Variants of a minibinder against a Spirochaetia putative transcriptional regulator

The target is a putative transcriptional regulator from Spirochaetia.

Target sequence, possibly a single domain: MRSLKNHLDNKLKSKSFKEKFEEEKELVNISIELQSLREKKGLSQSDLAKKAHVTQQQLSKIENGINCNLSTFLKVCHALDLEISIKNRKLSA

Starting binder sequence: PSMEEKVKRFLKENGADPEKYYYMKDDEGGETLLEILKKILANDYNDEDDDENPKAVRKGMRMIDGIFPDKVKNADDAMEILAKLIDAIEN

Predicted structure:
Amino acid sequence: MRSLKNHLDNKLKSKSFKEKFEEEKELVNISIELQSLREKKGLSQSDLAKKAHVTQQQLSKIENGINCNLSTFLKVCHALDLEISIKNRKLSA
Amino acid sequence: PSMEEKVKRFLKENGADPEKYYYMKDDEGGETLLEILKKILANDYNDEDDDENPKAVRKGMRMIDGIFPDKVKNADDAMEILAKLIDAIEN
């Protein structure tokens, strides 16, 4: 018997796997937050893509946590009235 | 019971229509929930330079969010539900 936690905990012992997994998890968190904010503003994907001057396909990638160009990401954030700042992880905890 | 039956039961017991969501495919690769779960559980491919398993976990979390959006506020919520689903399949 094996749960996802047991399977994942064993893989997390690998530094390479842990780094890749944490990146994917951060992408998921960002994607969920952006999608939620878009929905709170009453915007469809088409509406937001038009407002941000990006394609709907580019926005779909962002909302699925798929990597994208930084400029594309910034355009979407600005269209949602977000600003981006860089913080050290330890200071942000 | 088969993996199909276990997944459909899990969906139904957690408030999701199994006939809709068992067959739903992700936007990225066109994979069903079961196909993604099998990738997450695969131990026989090369882990050293392979990022397919971390990507499969991300796809699983995104799919769980799509199926149960009222239960998911962040990646940890999606992961918890995904873990319960994996446990249901294995038991």

Every structure and binding outcome here is computed, and none is measured.

1. Problem: Is p.Asp76Ala + p.Glu90Gln better, worse or the same as the starting design, our reference? Binder Asp76 forms a salt bridge with target Lys25, and Glu90 grazes target Ser3. Solution: About the same in predicted binding, so the reference stays. Ala76 has no steady partner, and Gln90 only brushes target Met1. The salt bridge seems dispensable, although contacts gained elsewhere may compensate.

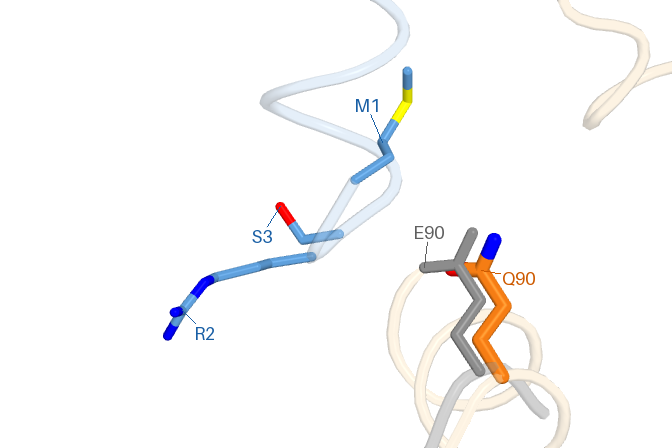
The p.Glu90Gln site, with the old side chain gray, the new one orange, and target Met1, Arg2 and Ser3 blue. These views use one predicted model apiece and draw its polar contacts as dashes; the text follows the consensus of the predictions, so the two can differ.

2. Problem: Does p.Pro54Asp + p.Lys55Arg improve binding? In binder helix 4, Pro54 rests against target Phe17, Lys20 and Phe21, while Lys55 skims target Glu24. Solution: No, a predicted regression, and neither mutation is kept. The variant cannot be placed reliably on the target, so its contacts are unknown. Burying a charged aspartate against aromatic rings may be costly, but the two mutations are not separated.

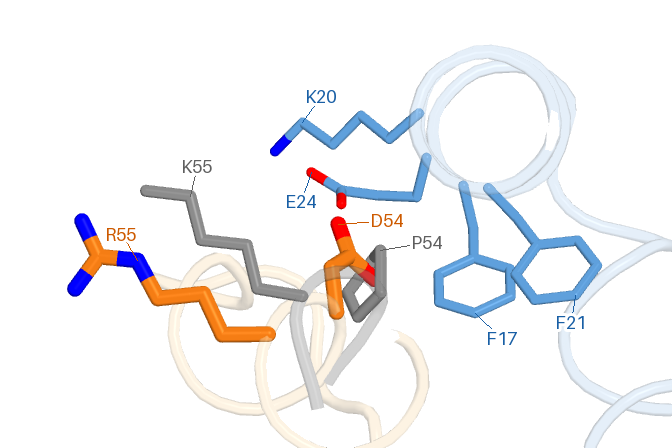
Mutations p.Pro54Asp + p.Lys55Arg with target Phe17, Lys20, Phe21 and Glu24.

3. Problem: Should we prioritize p.Pro54Leu, which replaces the same proline facing target Phe17, Lys20 and Phe21? Solution: Yes, predicted binding rises, and this becomes the reference. Leu54 keeps those partners and adds target Glu24, while binder Asp50 gains a salt bridge to target Lys11. The larger nonpolar side chain probably covers the aromatic patch more fully.

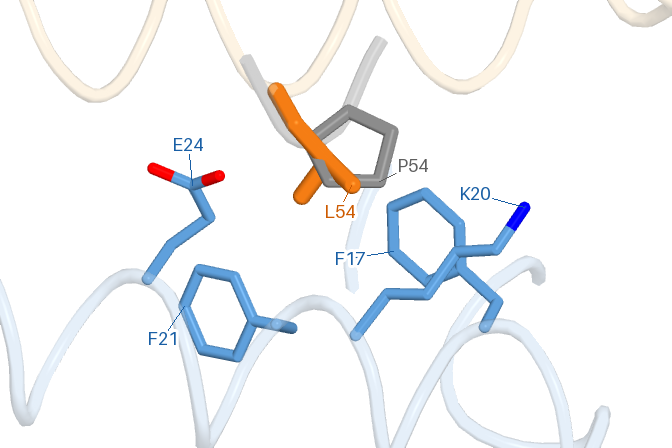
Mutation p.Pro54Leu with target Phe17, Lys20, Phe21 and Glu24.

4. Problem: Tighter or looser binding after p.Glu90Gln? In the current reference, Glu90 of binder helix 5 hydrogen-bonds to target Ser3. Solution: Neither, really, by prediction, so Glu90 stays. Gln90 merely brushes target Met1, Arg2 and Ser3, suggesting that those hydrogen bonds near the chain's end contribute little.

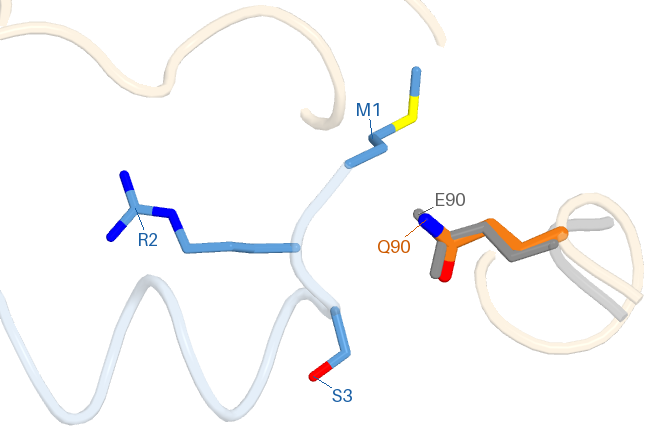
Mutation p.Glu90Gln with target Met1, Arg2 and Ser3.

5. Problem: Is p.Leu54His better, worse or the same? Binder Leu54 lies against target Phe17, Lys20, Phe21 and Glu24. Solution: Far worse in the prediction, so leucine remains. His54 loses target Phe21 while keeping the other partners. Its polar ring is probably a poor substitute for leucine on this hydrophobic surface.

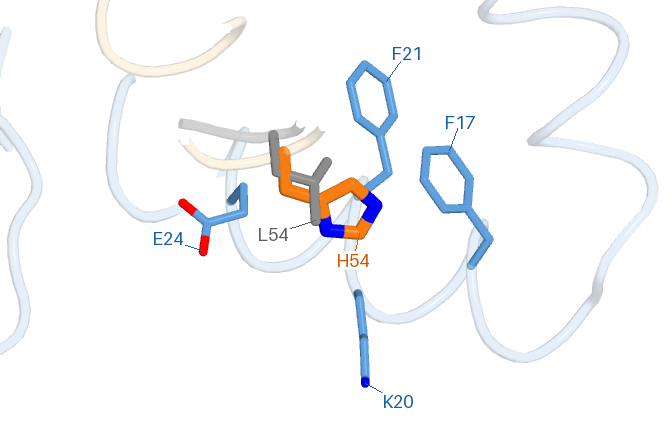
Mutation p.Leu54His with target Phe17, Lys20, Phe21 and Glu24.

6. Problem: Does p.Asp44Ile + p.Asn53Phe improve binding? Asp44 in binder helix 3 hydrogen-bonds to target His7, and Asn53 in helix 4 hardly reaches target His7 and Lys11. Solution: Yes, a large predicted improvement, and both mutations enter the reference. Both new side chains meet target Leu4 and His7, and Phe53 also reaches target Lys11 and Phe17. Binder Asn43 now hydrogen-bonds to target His7, and binder Asp47 pairs with target Lys11. A broader hydrophobic interface is the likely reason, though neither mutation can be credited alone.

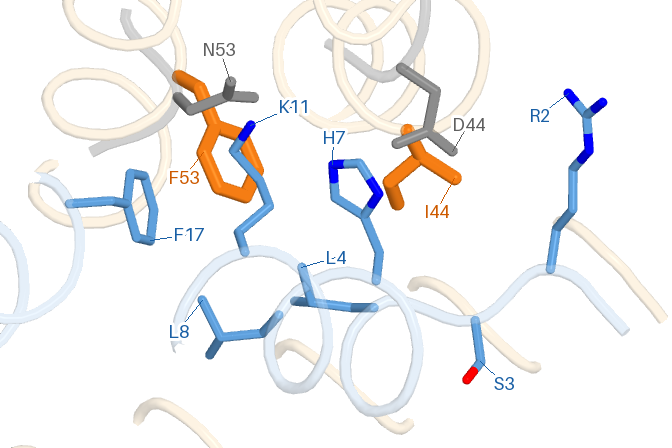
Mutations p.Asp44Ile + p.Asn53Phe with target Leu4, His7, Lys11 and Phe17.

7. Problem: Should we prioritize p.Tyr45Trp + p.Val57Leu? Tyr45 in binder helix 3 grazes target Arg2, and Val57 in helix 4 only just reaches target Phe21. Solution: Yes, computed binding rises, and the pair is carried forward. Trp45 lies against target Arg2 and hydrogen-bonds to it through its own backbone, while Leu57 spans target Leu4 and Phe21. Together, the larger side chains seem to turn glancing contacts into closer packing.

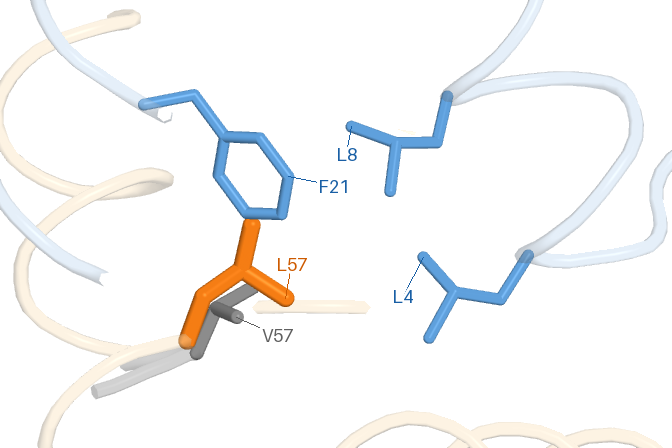
Mutation p.Val57Leu with target Leu4, Leu8 and Phe21.

8. Problem: Tighter or looser after p.Glu28Tyr + p.Arg58Asp? Glu28, in a binder loop, touches target Ile66. Arg58, in helix 4, forms a salt bridge with target Glu24 and a hydrogen bond to the backbone of target Asn64. Solution: Looser, as modelled, so the reference holds. Tyr28 gains hydrogen bonds to target Gln57 and Ser60 and packs more widely, but Asp58 puts a negative charge beside target Glu24. Repulsion and the loss of arginine's bonds probably outweigh anything the tyrosine adds.

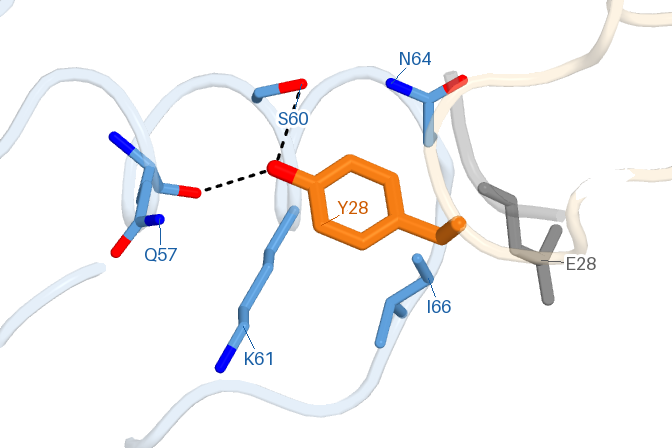
Mutation p.Glu28Tyr with target Gln57, Ser60, Lys61, Asn64 and Ile66.

9. Problem: Is p.Asp51Ser + p.Arg58Lys better, worse or the same? In binder helix 4, Asp51 and Arg58 form salt bridges with target Lys20 and Glu24, respectively. Solution: Worse by prediction, and the pair is dropped. Ser51 has no lasting contact. Lys58 keeps its salt bridge, but its hydrogen bond shifts from the backbone of target Asn64 to that of Gly65. The cost could come from the lost charge pair at 51, lysine's shorter reach, or both.

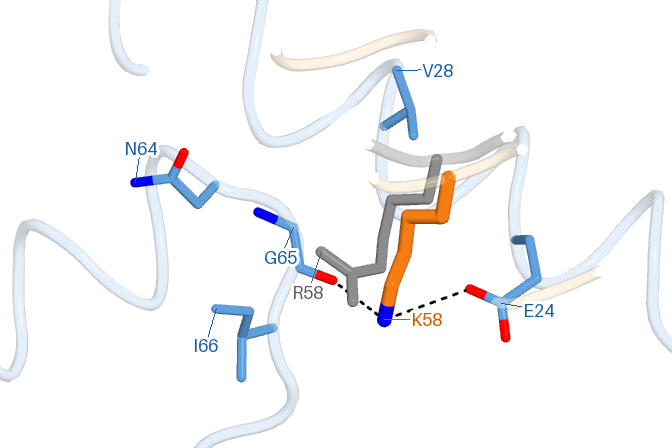
Mutation p.Arg58Lys with target Glu24, Asn64 and Gly65.

10. Problem: Does p.Ile44Ser + p.Arg58Tyr improve binding? Binder Ile44 sits against target Arg2, Leu4 and His7, while Arg58 links target Glu24 and Asn64. Solution: No, a large predicted regression, and the reference stands. Ser44 retains only target His7. Tyr58 reaches target Leu27 and Val28 but cannot form the salt bridge. Giving up hydrophobic packing and a charge pair at once plausibly explains the size of the drop.

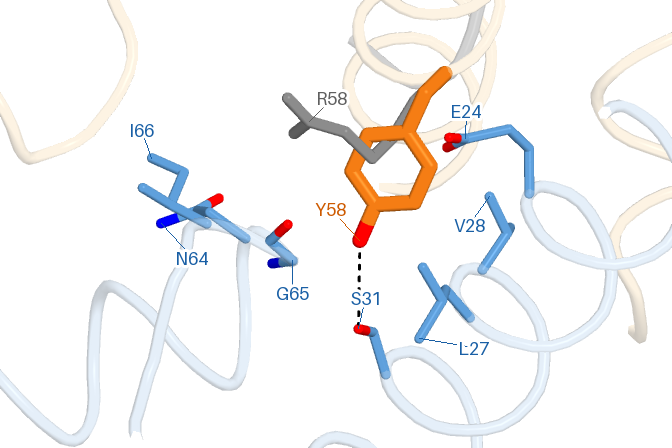
Mutation p.Arg58Tyr with target Glu24, Leu27, Val28, Asn64 and Gly65.

11. Problem: Should we prioritize p.Met79Trp? Met79, in binder helix 5, leans on target Phe21. Solution: No, expected binding falls, and methionine stays. Trp79 leaves that ring for target Leu4, Lys5 and Leu8, while binder Ala75 and Ala83 lose their packing with target Lys25 and Leu4, respectively. The bulky, rigid indole may unsettle a fit that flexible methionine allows.

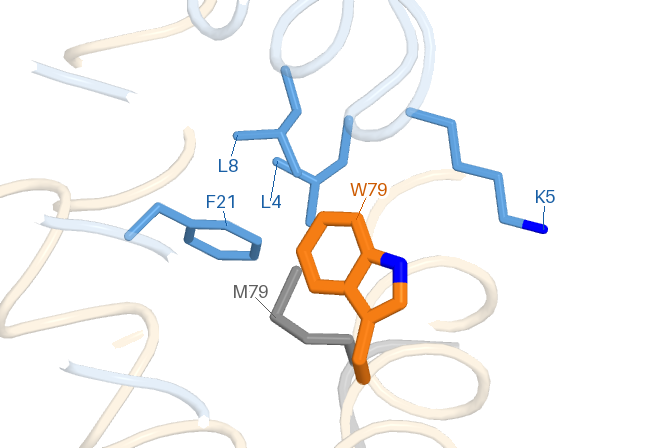
Mutation p.Met79Trp with target Leu4, Lys5, Leu8 and Phe21.

12. Problem: Tighter or looser after p.Arg62Asn? Arg62, in binder helix 4, hydrogen-bonds to target Ser31, Gln35 and the backbone of Glu63. Solution: Looser in the prediction, so arginine is retained. Asn62 still bonds to target Ser31 and touches target Asn64, but the other hydrogen bonds vanish. It is probably too short to span these separate stretches of the target as arginine does.

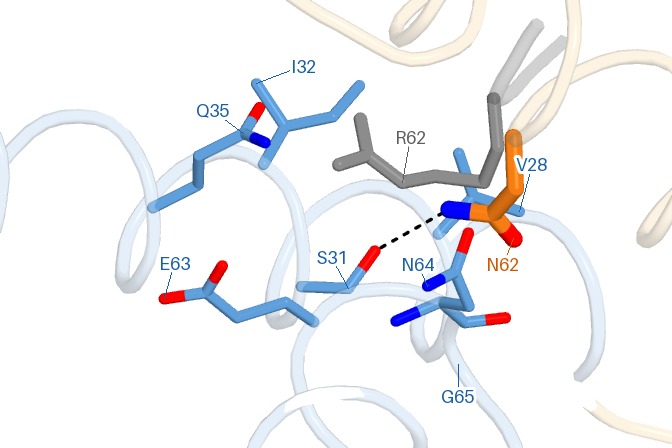
Mutation p.Arg62Asn with target Ser31, Gln35, Glu63 and Asn64.

13. Problem: Is p.Met61Leu + p.Glu80Lys better, worse or the same? Met61 in binder helix 4 contacts target Lys25 and Val28, whereas Glu80 in helix 5 has no steady partner. Solution: About the same, as computed, leaving the reference unchanged. Leu61 keeps only target Val28, and Lys80 remains unengaged. A nonpolar side chain against that valine may be enough at 61.

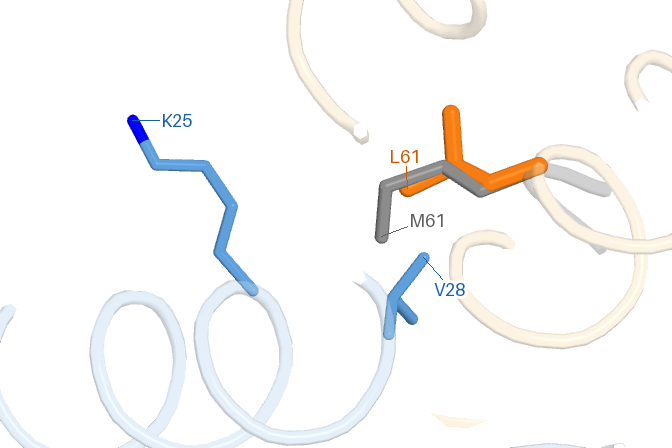
Mutation p.Met61Leu with target Lys25 and Val28.

14. Problem: Does p.Asp27Glu improve binding? Asp27, in a binder loop, lightly brushes target Ser60 and Asn64. Solution: No, predicted binding is about level, and Asp27 stays. The longer Glu27 hydrogen-bonds to both residues, while binder Trp45 loses its bond to target Arg2. The new bonds may do little more than replace bonds to water.

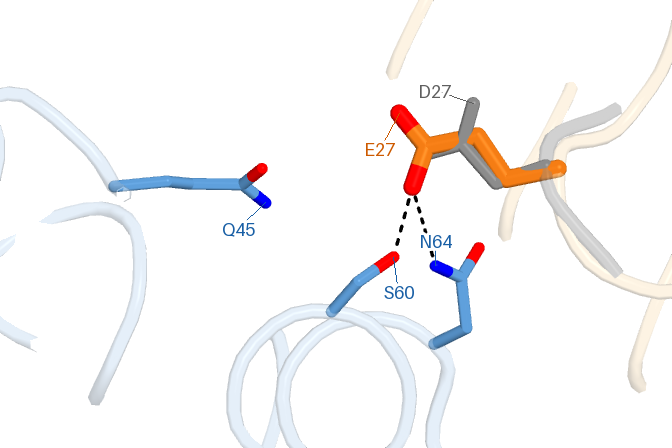
Mutation p.Asp27Glu with target Gln45, Ser60 and Asn64.

15. Problem: Should we prioritize p.Asn43Ser + p.Ile86Leu? Asn43 in binder helix 3 hydrogen-bonds to target His7, and Ile86 in helix 5 touches target Leu4. Solution: No particular reason, since modelled binding hardly changes, and the reference is kept. Ser43 lets go of the target, while Leu86 preserves isoleucine's contact. The asparagine's bonds appear optional, and either branched side chain seems to suit 86.

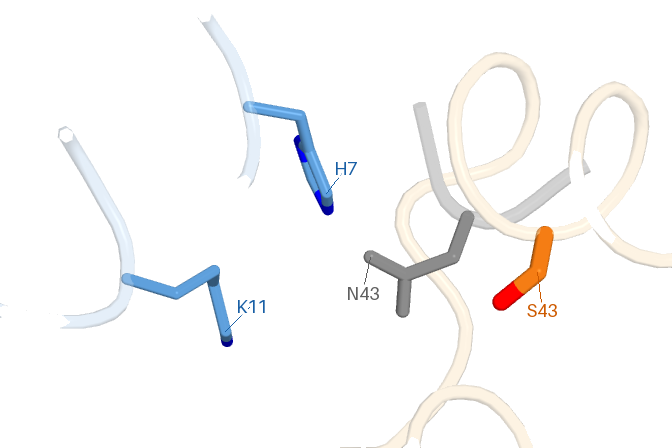
Mutation p.Asn43Ser with target His7 and Lys11.

16. Problem: Tighter or looser after p.Arg62His, which replaces the arginine bonded to target Ser31, Gln35 and Glu63? Solution: Looser, by prediction, so Arg62 remains. His62 loses those bonds, settling against target Val28, Asn64 and Gly65. It bonds to the backbone of target Asn64, which binder Arg58 releases. As with asparagine, a shorter side chain seems unable to reproduce arginine's network.

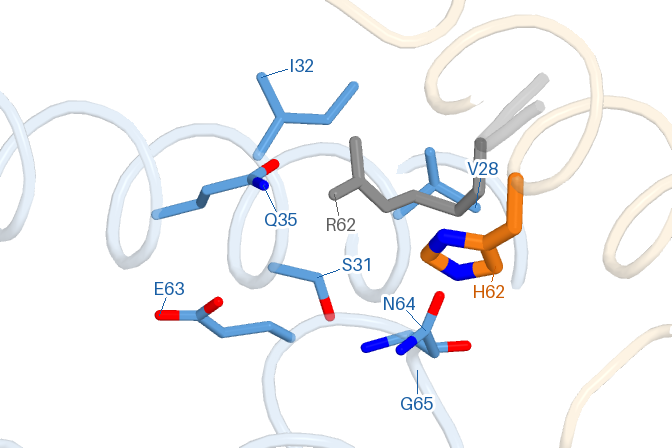
Mutation p.Arg62His with target Val28, Ser31, Gln35, Asn64 and Gly65.

The best design overall is variant 7, which carries p.Asp44Ile + p.Tyr45Trp + p.Asn53Phe + p.Pro54Leu + p.Val57Leu. Its interface is modelled with confidence, and its predicted binding is far better than the starting design's.

Final sequence: PSMEEKVKRFLKENGADPEKYYYMKDDEGGETLLEILKKILANIWNDEDDDEFLKALRKGMRMIDGIFPDKVKNADDAMEILAKLIDAIEN

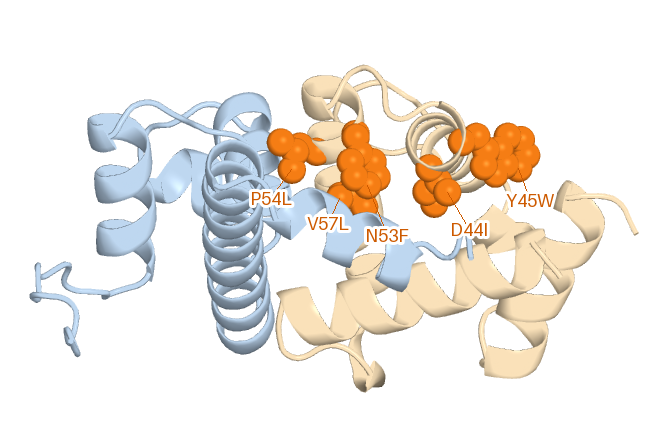
The whole final complex, with the target pale blue, the binder pale orange, and side chains that differ from the start as orange spheres.

Above all, the predictions favor hydrophobic cover for target Leu4, Phe17 and Phe21. Leucine at binder position 54 has the clearest support, because it is tested alone. Binder Ile44 with Phe53, and Trp45 with Leu57, are supported as pairs. Binder position 79 prefers methionine to the bulkier tryptophan.

Beside this patch, the predictions favor long, positively charged hydrogen-bond donors: binder Arg58 for target Glu24 and the Asn64 backbone, and binder Arg62 for target Ser31, Gln35 and the Glu63 backbone. Every variant replacing either ranks lower, although Arg58 is only changed alongside other positions. Binder Asp51, facing target Lys20, may also be worth keeping.

The predictions argue against polar residues at binder positions 44 and 54, a negative charge at 58 and shorter side chains at 62. The mutations tried at binder positions 27, 43, 61, 76, 80, 86 and 90 make little computed difference, even when they add or remove hydrogen bonds.